The starting design is a 65-residue minibinder that lays its second and third helices against UPF0738 protein Bcer98_0913 from Bacillus cytotoxicus.

Target: MQNKIQVKSVKERENALIFCAENTEIEVKELTARNHVLVDSDHLSFLYILENESSFVYVSIPHTCWEAMREAMQQDKKMFVHVNDMEIELEQLKEELEYLIRNIEGNANYGEELVSAVEKVFL

Starting design: MDEVKKEFEKIVKEGKEQGKSIQDILVDLQRFLLKVLETASPEEALEYEKIFFSAADKLLKEFKQ

Folding the sequences together gives this model.
């Protein structure tokens, strides 16, 4: 996957969780949220989709960030990705994840390791 | 390219024939998308992504009907 923004850590603010990503050569200006999340079972990650006129870009949120993300969801905090000195809000991430987690529970189609990791953190 | 597009179509068709839920078909489509994106050129990636989203949107509309 060439158009991936890799989250490496999290930073908490009073009203927000920030996913801190590696700097990238991907054009990050004008990216807007598509409000959709894919599951990357091979990397134990969620992929939040951003887009502009000519491309889709995937924000990879690895399982090492999921506990902080769960807490932010429970507190109804806004969630952002910080990349190349820009912050982009991951709109509807809570709602998309809540739906997705319910579909993952007990569903071997997502892969045993992914299902176990999701159940451990979110359920 | 034509082979990748045909595989997306095959996943939907076979999933429906096997009685899979809409969500299970979406998982299969997503898994295939991520696989082909590993080696896709930027032009190919955009084409495959458009095919995926078109198929996913159609399935979700059928589910809500």
């Amino acid at each position: 996957m060439q158009n991936k923004i890799q989250v490496k850590s999290v930073k908490e603010r009073e009203n927000a969780l920030i996913f801190c990503a590696e700097n990238t050569e991907i054009e990050v200006k004008e990216l807007t949220a598509r409000n959709h999340v894919l599951v990357d079972s091979d990397h134990l990650s969620f992929l939040y989709i951003l887009e502009n006129e000519s491309s889709f870009v995937y924000v990879s949120i690895p399982h090492t960030c999921w506990e902080a993300m769960r807490e932010a969801m429970q507190q109804d905090k806004k969630m952002f990705v910080h990349v190349n000195d820009m912050e982009i809000e991951l709109e509807q991430l809570k709602e998309e994840l809540e739906y997705l987690i319910r579909n993952i529970e007990g569903n071997a189609n997502y892969g045993e390791e992914l299902v176990s990791a999701v159940e451990k953190v979110f359920l | 390219m034509d082979e990748v597009k045909k595989e997306f179509e095959k996943i939907v068709k076979e999933g429906k024939e096997q009685g899979k839920s809409i969500q299970d078909i979406l998982v299969d489509l997503q898994r295939f998308l991520l696989k082909v994106l590993e080696t896709a050129s930027p032009e190919e990636a955009l084409e495959y992504e458009k095919i995926f989203f078109s198929a996913a949107d159609k399935l979700l509309k059928e589910f809500k009907q």

The binder's second helix runs from the target's helical Tyr99 and Tyr110 to its strand residues Leu38 and Val39, while the third covers the target's Phe56 and Tyr58. Every structure and outcome here is computed, with nothing measured in a laboratory. Each round changes the parent sequence, the best design so far. Replaced residues are always the binder's, and the partners they touch are the target's.

Problem 1. What follows from aspartate in place of Gln23, alanine in place of Gln30 and lysine in place of Arg31? In the second helix, Gln23 touches Tyr99 and Asn103, Gln30 touches Leu38 and Val39, and Arg31 hydrogen-bonds to the Asn109 backbone.

Solution. Predicted affinity is lower. Asp23 and Lys31 keep hydrogen bonds, while Ala30 loses the bond to Val39, though no single change can be blamed.

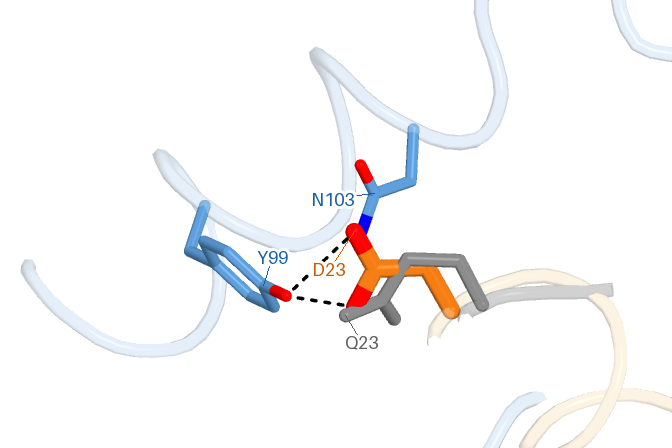
Aspartate in place of Gln23 near Tyr99 and Asn103, with the old side chain gray, the new orange and target residues blue. The close-ups each come from a single predicted structure, whose polar contacts are dashed; the text counts only contacts that most of the models share.

Problem 2. What if alanine in place of Gln30 comes with tyrosine in place of Phe52, a third-helix residue resting on Leu38?

Solution. Predicted affinity increases greatly, making this the parent sequence. Tyr52 keeps Leu38 and both packs against and hydrogen-bonds to His36, which binder Phe53 now also touches. The added hydroxyl plausibly suits histidine's polar ring, although Ala30, only grazing Leu38, may contribute.

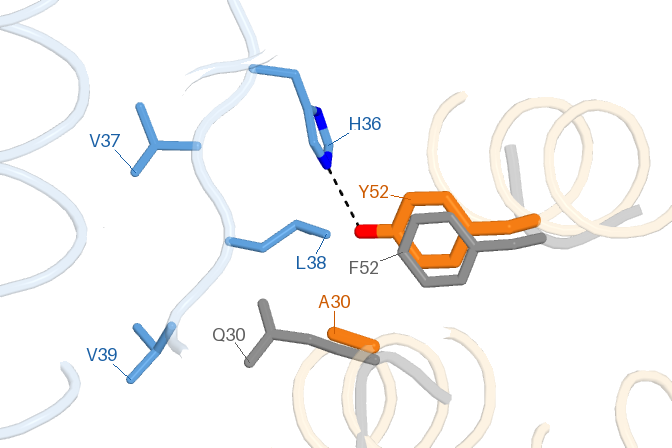
Alanine in place of Gln30 and tyrosine in place of Phe52, near target His36, Leu38 and Val39.

Problem 3. How does the third helix take tyrosine in place of Leu46, arginine in place of Lys50 and lysine in place of Leu60? Leu46 rests on Phe56, Lys50 has no regular partner, and Leu60 brushes His36.

Solution. The design comes out behind in the prediction. Tyr46 reaches Glu53 through Phe56, Arg50 meets Phe56, and Lys60 bonds to His36 and Glu96. Binder Leu34 leaves Asp40 and Leu47, which may offset these gains.

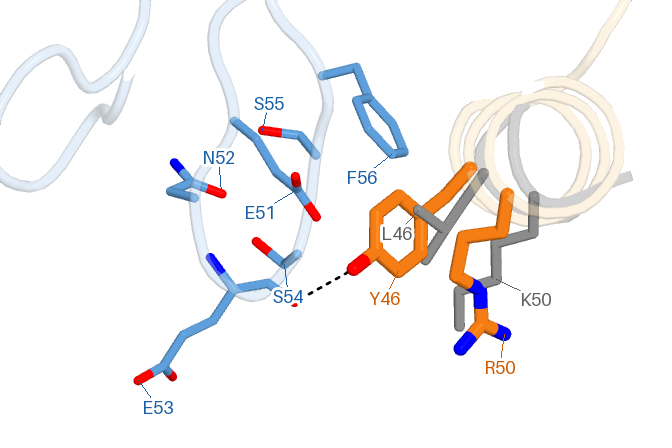
Tyrosine in place of Leu46 and arginine in place of Lys50, near target Glu53 through Phe56.

Problem 4. Suppose aspartate in place of Gln23 and lysine in place of Arg31 return, with arginine in place of Leu26, which lacks a lasting contact. What happens?

Solution. This is a poorer predicted binder. Arg26 only skims His36 and Tyr99, while binder Asp24 and Asp57 lose their bonds to Asn107 and Arg34, respectively. An unpaired charge near the interface may be costly.

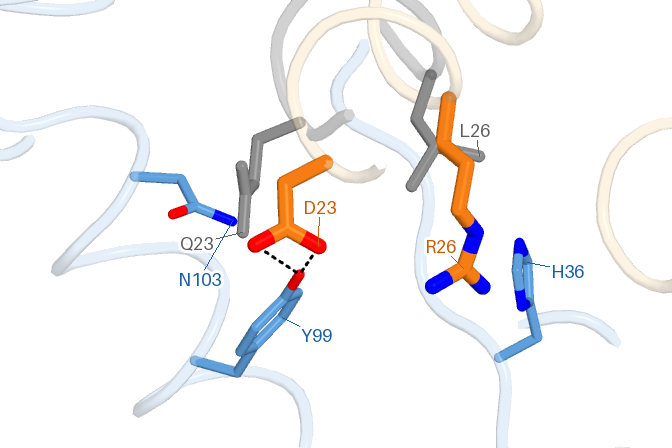
Aspartate in place of Gln23 and arginine in place of Leu26, near target His36, Tyr99 and Asn103.

Problem 5. What about proline in place of Gln23, asparagine in place of Arg31 and phenylalanine in place of Tyr52? The old residues engage Tyr99 and Asn103, Asn109, and His36 and Leu38, respectively.

Solution. Predicted affinity is probably lower. Pro23 keeps only Asn103, Asn31 makes no hydrogen bond, and Phe52 loses His36. That fits a useful role for the tyrosine hydroxyl without isolating it.

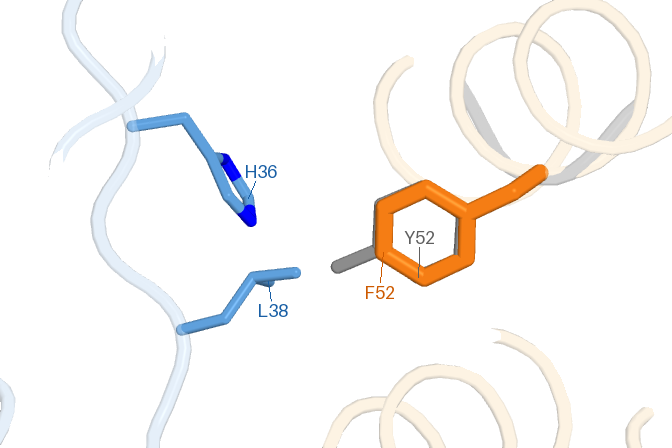
Phenylalanine in place of Tyr52, near target His36 and Leu38.

Problem 6. Binder Gln23 and Phe63 both lean on Tyr99. What does isoleucine in place of each do?

Solution. The pair is predicted to impair binding. Both isoleucines still touch Tyr99, and binder Arg31 loses one bond to Asn109, but the contacts offer no clear explanation.

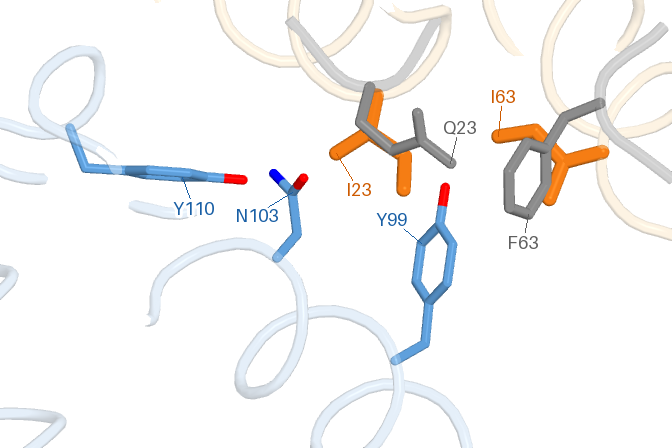
Isoleucine in place of Gln23 and Phe63, near target Tyr99, Asn103 and Tyr110.

Problem 7. How does the second helix fare with methionine in place of Val27, serine in place of Asp28 and phenylalanine in place of Leu37? Val27 sits against Tyr110, Asp28 grazes Asn109, and Leu37 shares a backbone hydrogen bond with Met1.

Solution. Predicted affinity decreases sharply. Met27 adds Val39 and Phe37 lies against Met1 and Tyr58, but binder Gln23 leaves Tyr99. The bulkier side chains may disturb how the helix sits.

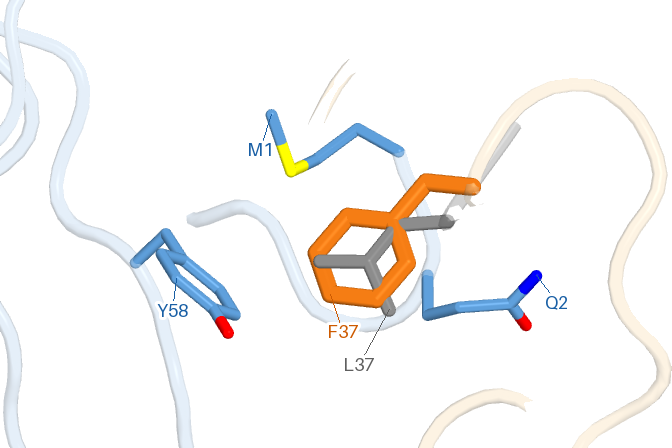
Phenylalanine in place of Leu37, near target Met1, Gln2 and Tyr58.

Problem 8. What results from tyrosine in place of both Leu26 and Arg31, lysine in place of Glu49 and alanine in place of Tyr52? Leu26 has no regular partner, Arg31 holds Asn109, Glu49 touches Phe56 and Tyr58, and Tyr52 covers His36 and Leu38.

Solution. The design comes out far behind in the prediction and cannot be placed reliably on the target. Removing several anchors together is a likely cause.

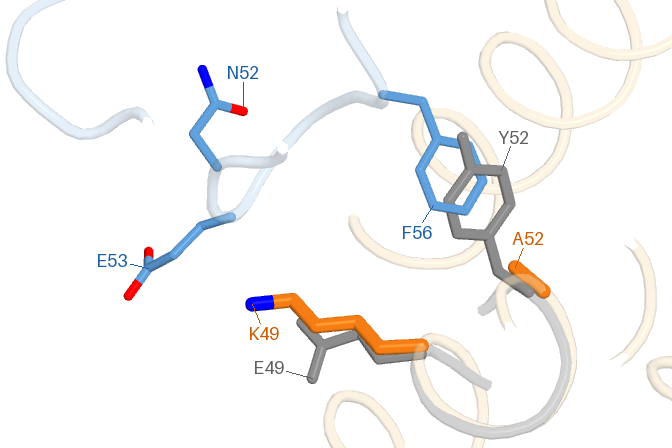
Lysine in place of Glu49 and alanine in place of Tyr52, near target Asn52, Glu53 and Phe56, with the old binder overlaid on the new pose.

Problem 9. Consider aspartate in place of Gln23, tyrosine in place of Leu46 and threonine in place of Glu49. Gln23 touches Tyr99 and Asn103, the other two touch Phe56, and Glu49 also bonds to Tyr58. What is the effect?

Solution. Predicted affinity is higher, and all three changes enter the parent sequence. Asp23 hydrogen-bonds to Tyr99, and the shorter Thr49 keeps both partners. Tyr46 spreads over Ser54, Ser55 and Phe56 and bonds to the Glu53 backbone. Since Asp23 and Tyr46 also appear in losing rounds, Thr49 or the combination may be responsible.

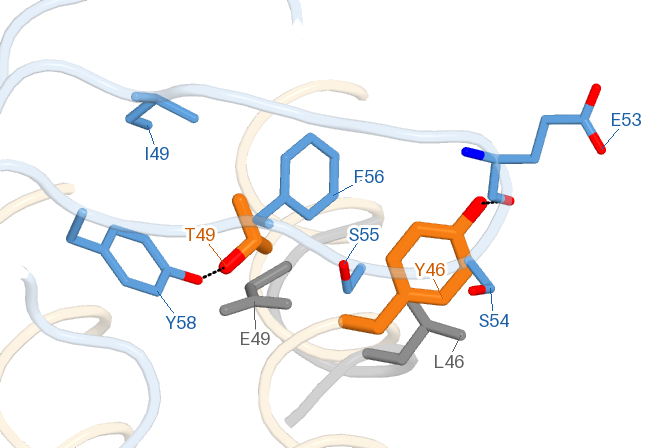
Tyrosine in place of Leu46 and threonine in place of Glu49, near target Glu53 through Phe56 and Tyr58.

Problem 10. What comes of asparagine in place of Asp24, serine in place of Ala56, glutamate in place of Asp57 and isoleucine in place of Phe63? Only Asp24 currently has a steady partner, Asn109.

Solution. The set is predicted to improve binding slightly and is carried forward. Asn24 bonds to Asn107 and Glu57 forms a salt bridge with Arg34, perhaps helped by its longer reach. Ser56 and Ile63 make no lasting contact.

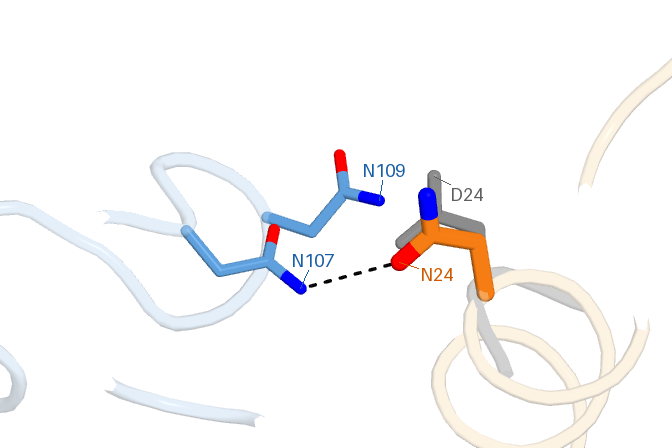
Asparagine in place of Asp24, near target Asn107 and Asn109.

Problem 11. Binder Ala45 brushes Phe56 and Tyr58, while Phe53 nestles among Arg34, His36, Ile49 and Phe56. What happens with tyrosine in place of Ala45 and serine in place of Phe53?

Solution. Predicted affinity is much lower. Tyr45 reaches Asn3 and Tyr58, but Ser53 hardly meets Arg34 and Ile49. A small polar side chain probably leaves this partly hydrophobic patch unfilled, though Tyr45 may share the blame.

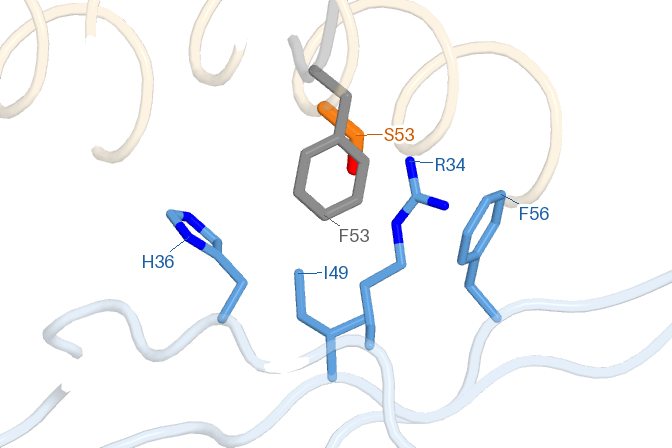
Serine in place of Phe53, near target Arg34, His36, Ile49 and Phe56.

Problem 12. How about arginine in place of both Val27 and Glu38, methionine in place of Leu37 and serine in place of Pro42? Val27 touches Tyr110, Leu37 touches Met1 and Tyr58, and Pro42 touches Gln2. Glu38 bonds to Met1 through the backbone and lies near the like-charged Asp42.

Solution. Predicted affinity decreases, although the repulsion is gone and Arg27 and Ser42 bond to Asn109 and Asn3, respectively. Binder Asn24 and Arg31 lose their hydrogen bonds, suggesting that Arg27 crowds its neighbours.

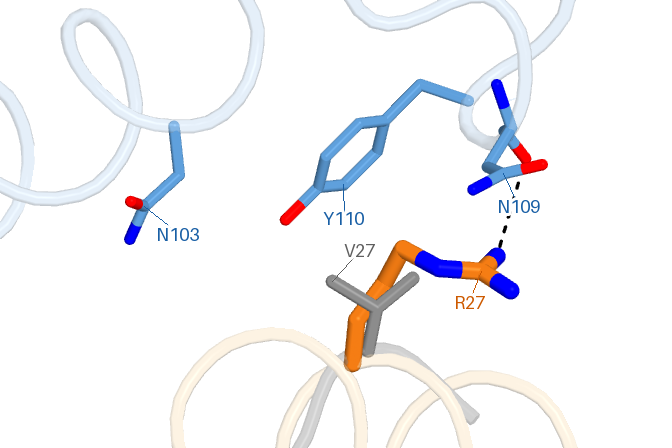
Arginine in place of Val27, near target Asn103, Asn109 and Tyr110.

Problem 13. What follows from asparagine in place of Arg31, isoleucine in place of Leu34 and threonine in place of both Ser41 and Tyr46? Arg31 bonds to Asn109, Leu34 meets Asp40, loop residue Ser41 grazes Gln2, and Tyr46 spans Glu53 through Phe56.

Solution. Predicted affinity is about the same, and the parent sequence stays. Asn31 keeps the backbone bond, Ile34 adds Leu38 and Leu47, and Thr46 retains Ser55 and Phe56, so gains and losses may balance.

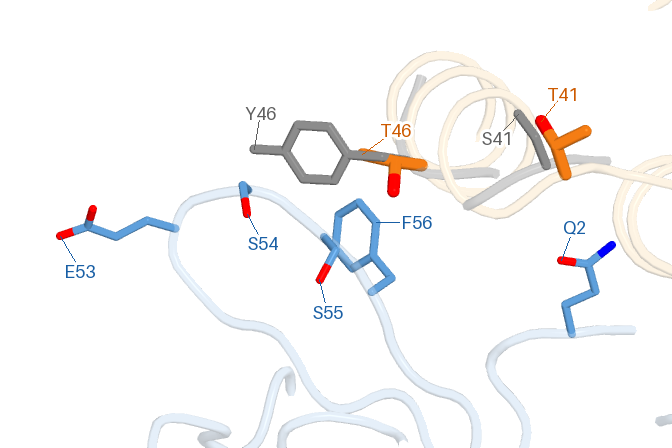
Threonine in place of Tyr46 and Ser41, near target Gln2 and Glu53 through Phe56.

Problem 14. What does leucine in place of Phe53, in the patch around Arg34, do alongside lysine in place of Leu60, which now lacks a regular partner?

Solution. The prediction is roughly level, and neither change is kept. Leu53 loses Ile49 but holds Arg34, His36 and Phe56, while Lys60 skims His36 and Glu96. Hydrophobic bulk at position 53 may suffice without a ring.

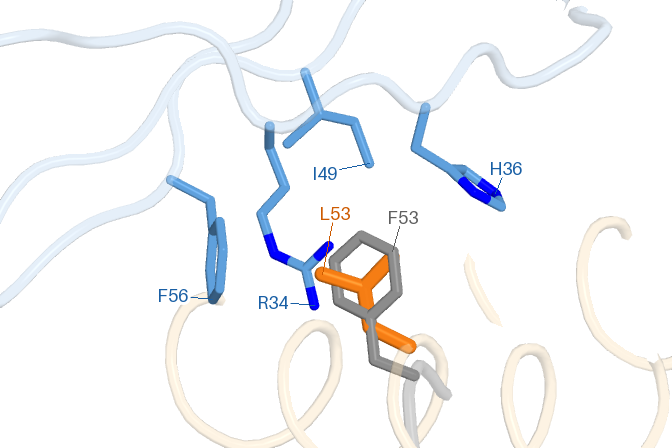
Leucine in place of Phe53, near target Arg34, His36, Ile49 and Phe56.

Problem 15. Binder Leu26 grazes Tyr99 and Lys50 rests on Phe56. What happens with arginine in place of both, plus lysine in place of the unengaged Leu60?

Solution. The result is a poorer predicted binder. Arg26 bonds to Tyr99, Arg50 keeps Phe56 and Lys60 pairs with Glu96, but binder Glu57 loses its salt bridge. Added positive charge may be unwelcome around the target's Arg34.

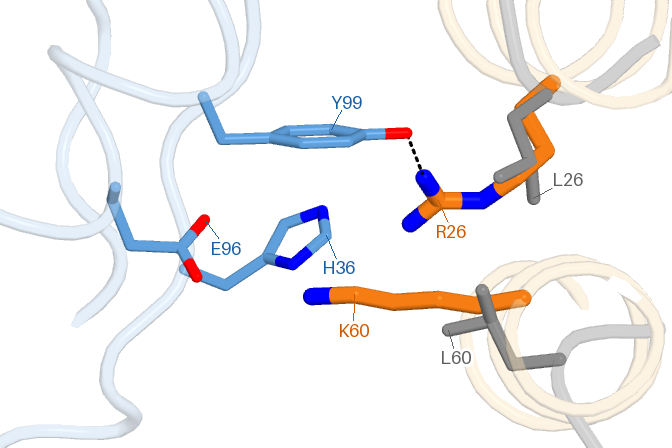
Arginine in place of Leu26 and lysine in place of Leu60, near target His36, Glu96 and Tyr99.

The best design comes from round 10 and is a far better predicted binder than the start. It carries Asp23, Asn24, Ala30, Tyr46, Thr49, Tyr52, Ser56, Glu57 and Ile63.

Final design: MDEVKKEFEKIVKEGKEQGKSIDNILVDLARFLLKVLETASPEEAYEYTKIYFSASEKLLKEIKQ

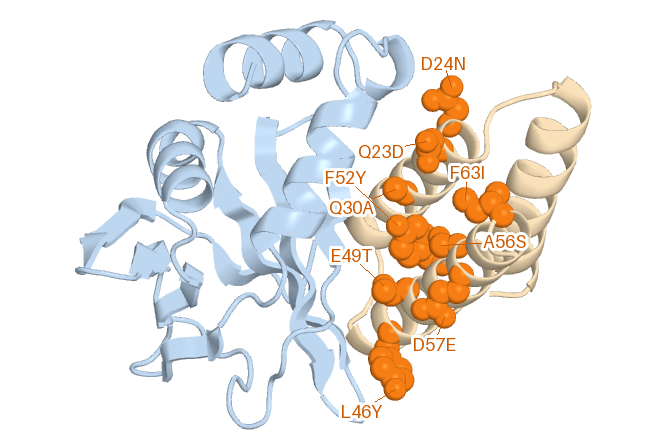
The final complex, with the target pale blue, the binder pale orange and side chains that differ from the start as orange spheres.

On the binder's third helix, the predictions favor tyrosine at 52 against the target's His36 and Leu38, and a large hydrophobic residue at 53. They also lean toward threonine at 49 beside Phe56 and Tyr58 and, more weakly, glutamate at 57 facing Arg34, while 46 accepts tyrosine or threonine. On the second helix, they favor compact valine at 27 against Tyr110, with hydrogen-bonding residues at 23, 24 and 31 for Tyr99, Asn107 and Asn109. Because the changes come in groups, these preferences are inferences. With that caution, the predictions argue against bulky residues at 27, arginine at 26 or 50, and small side chains at 52 or 53.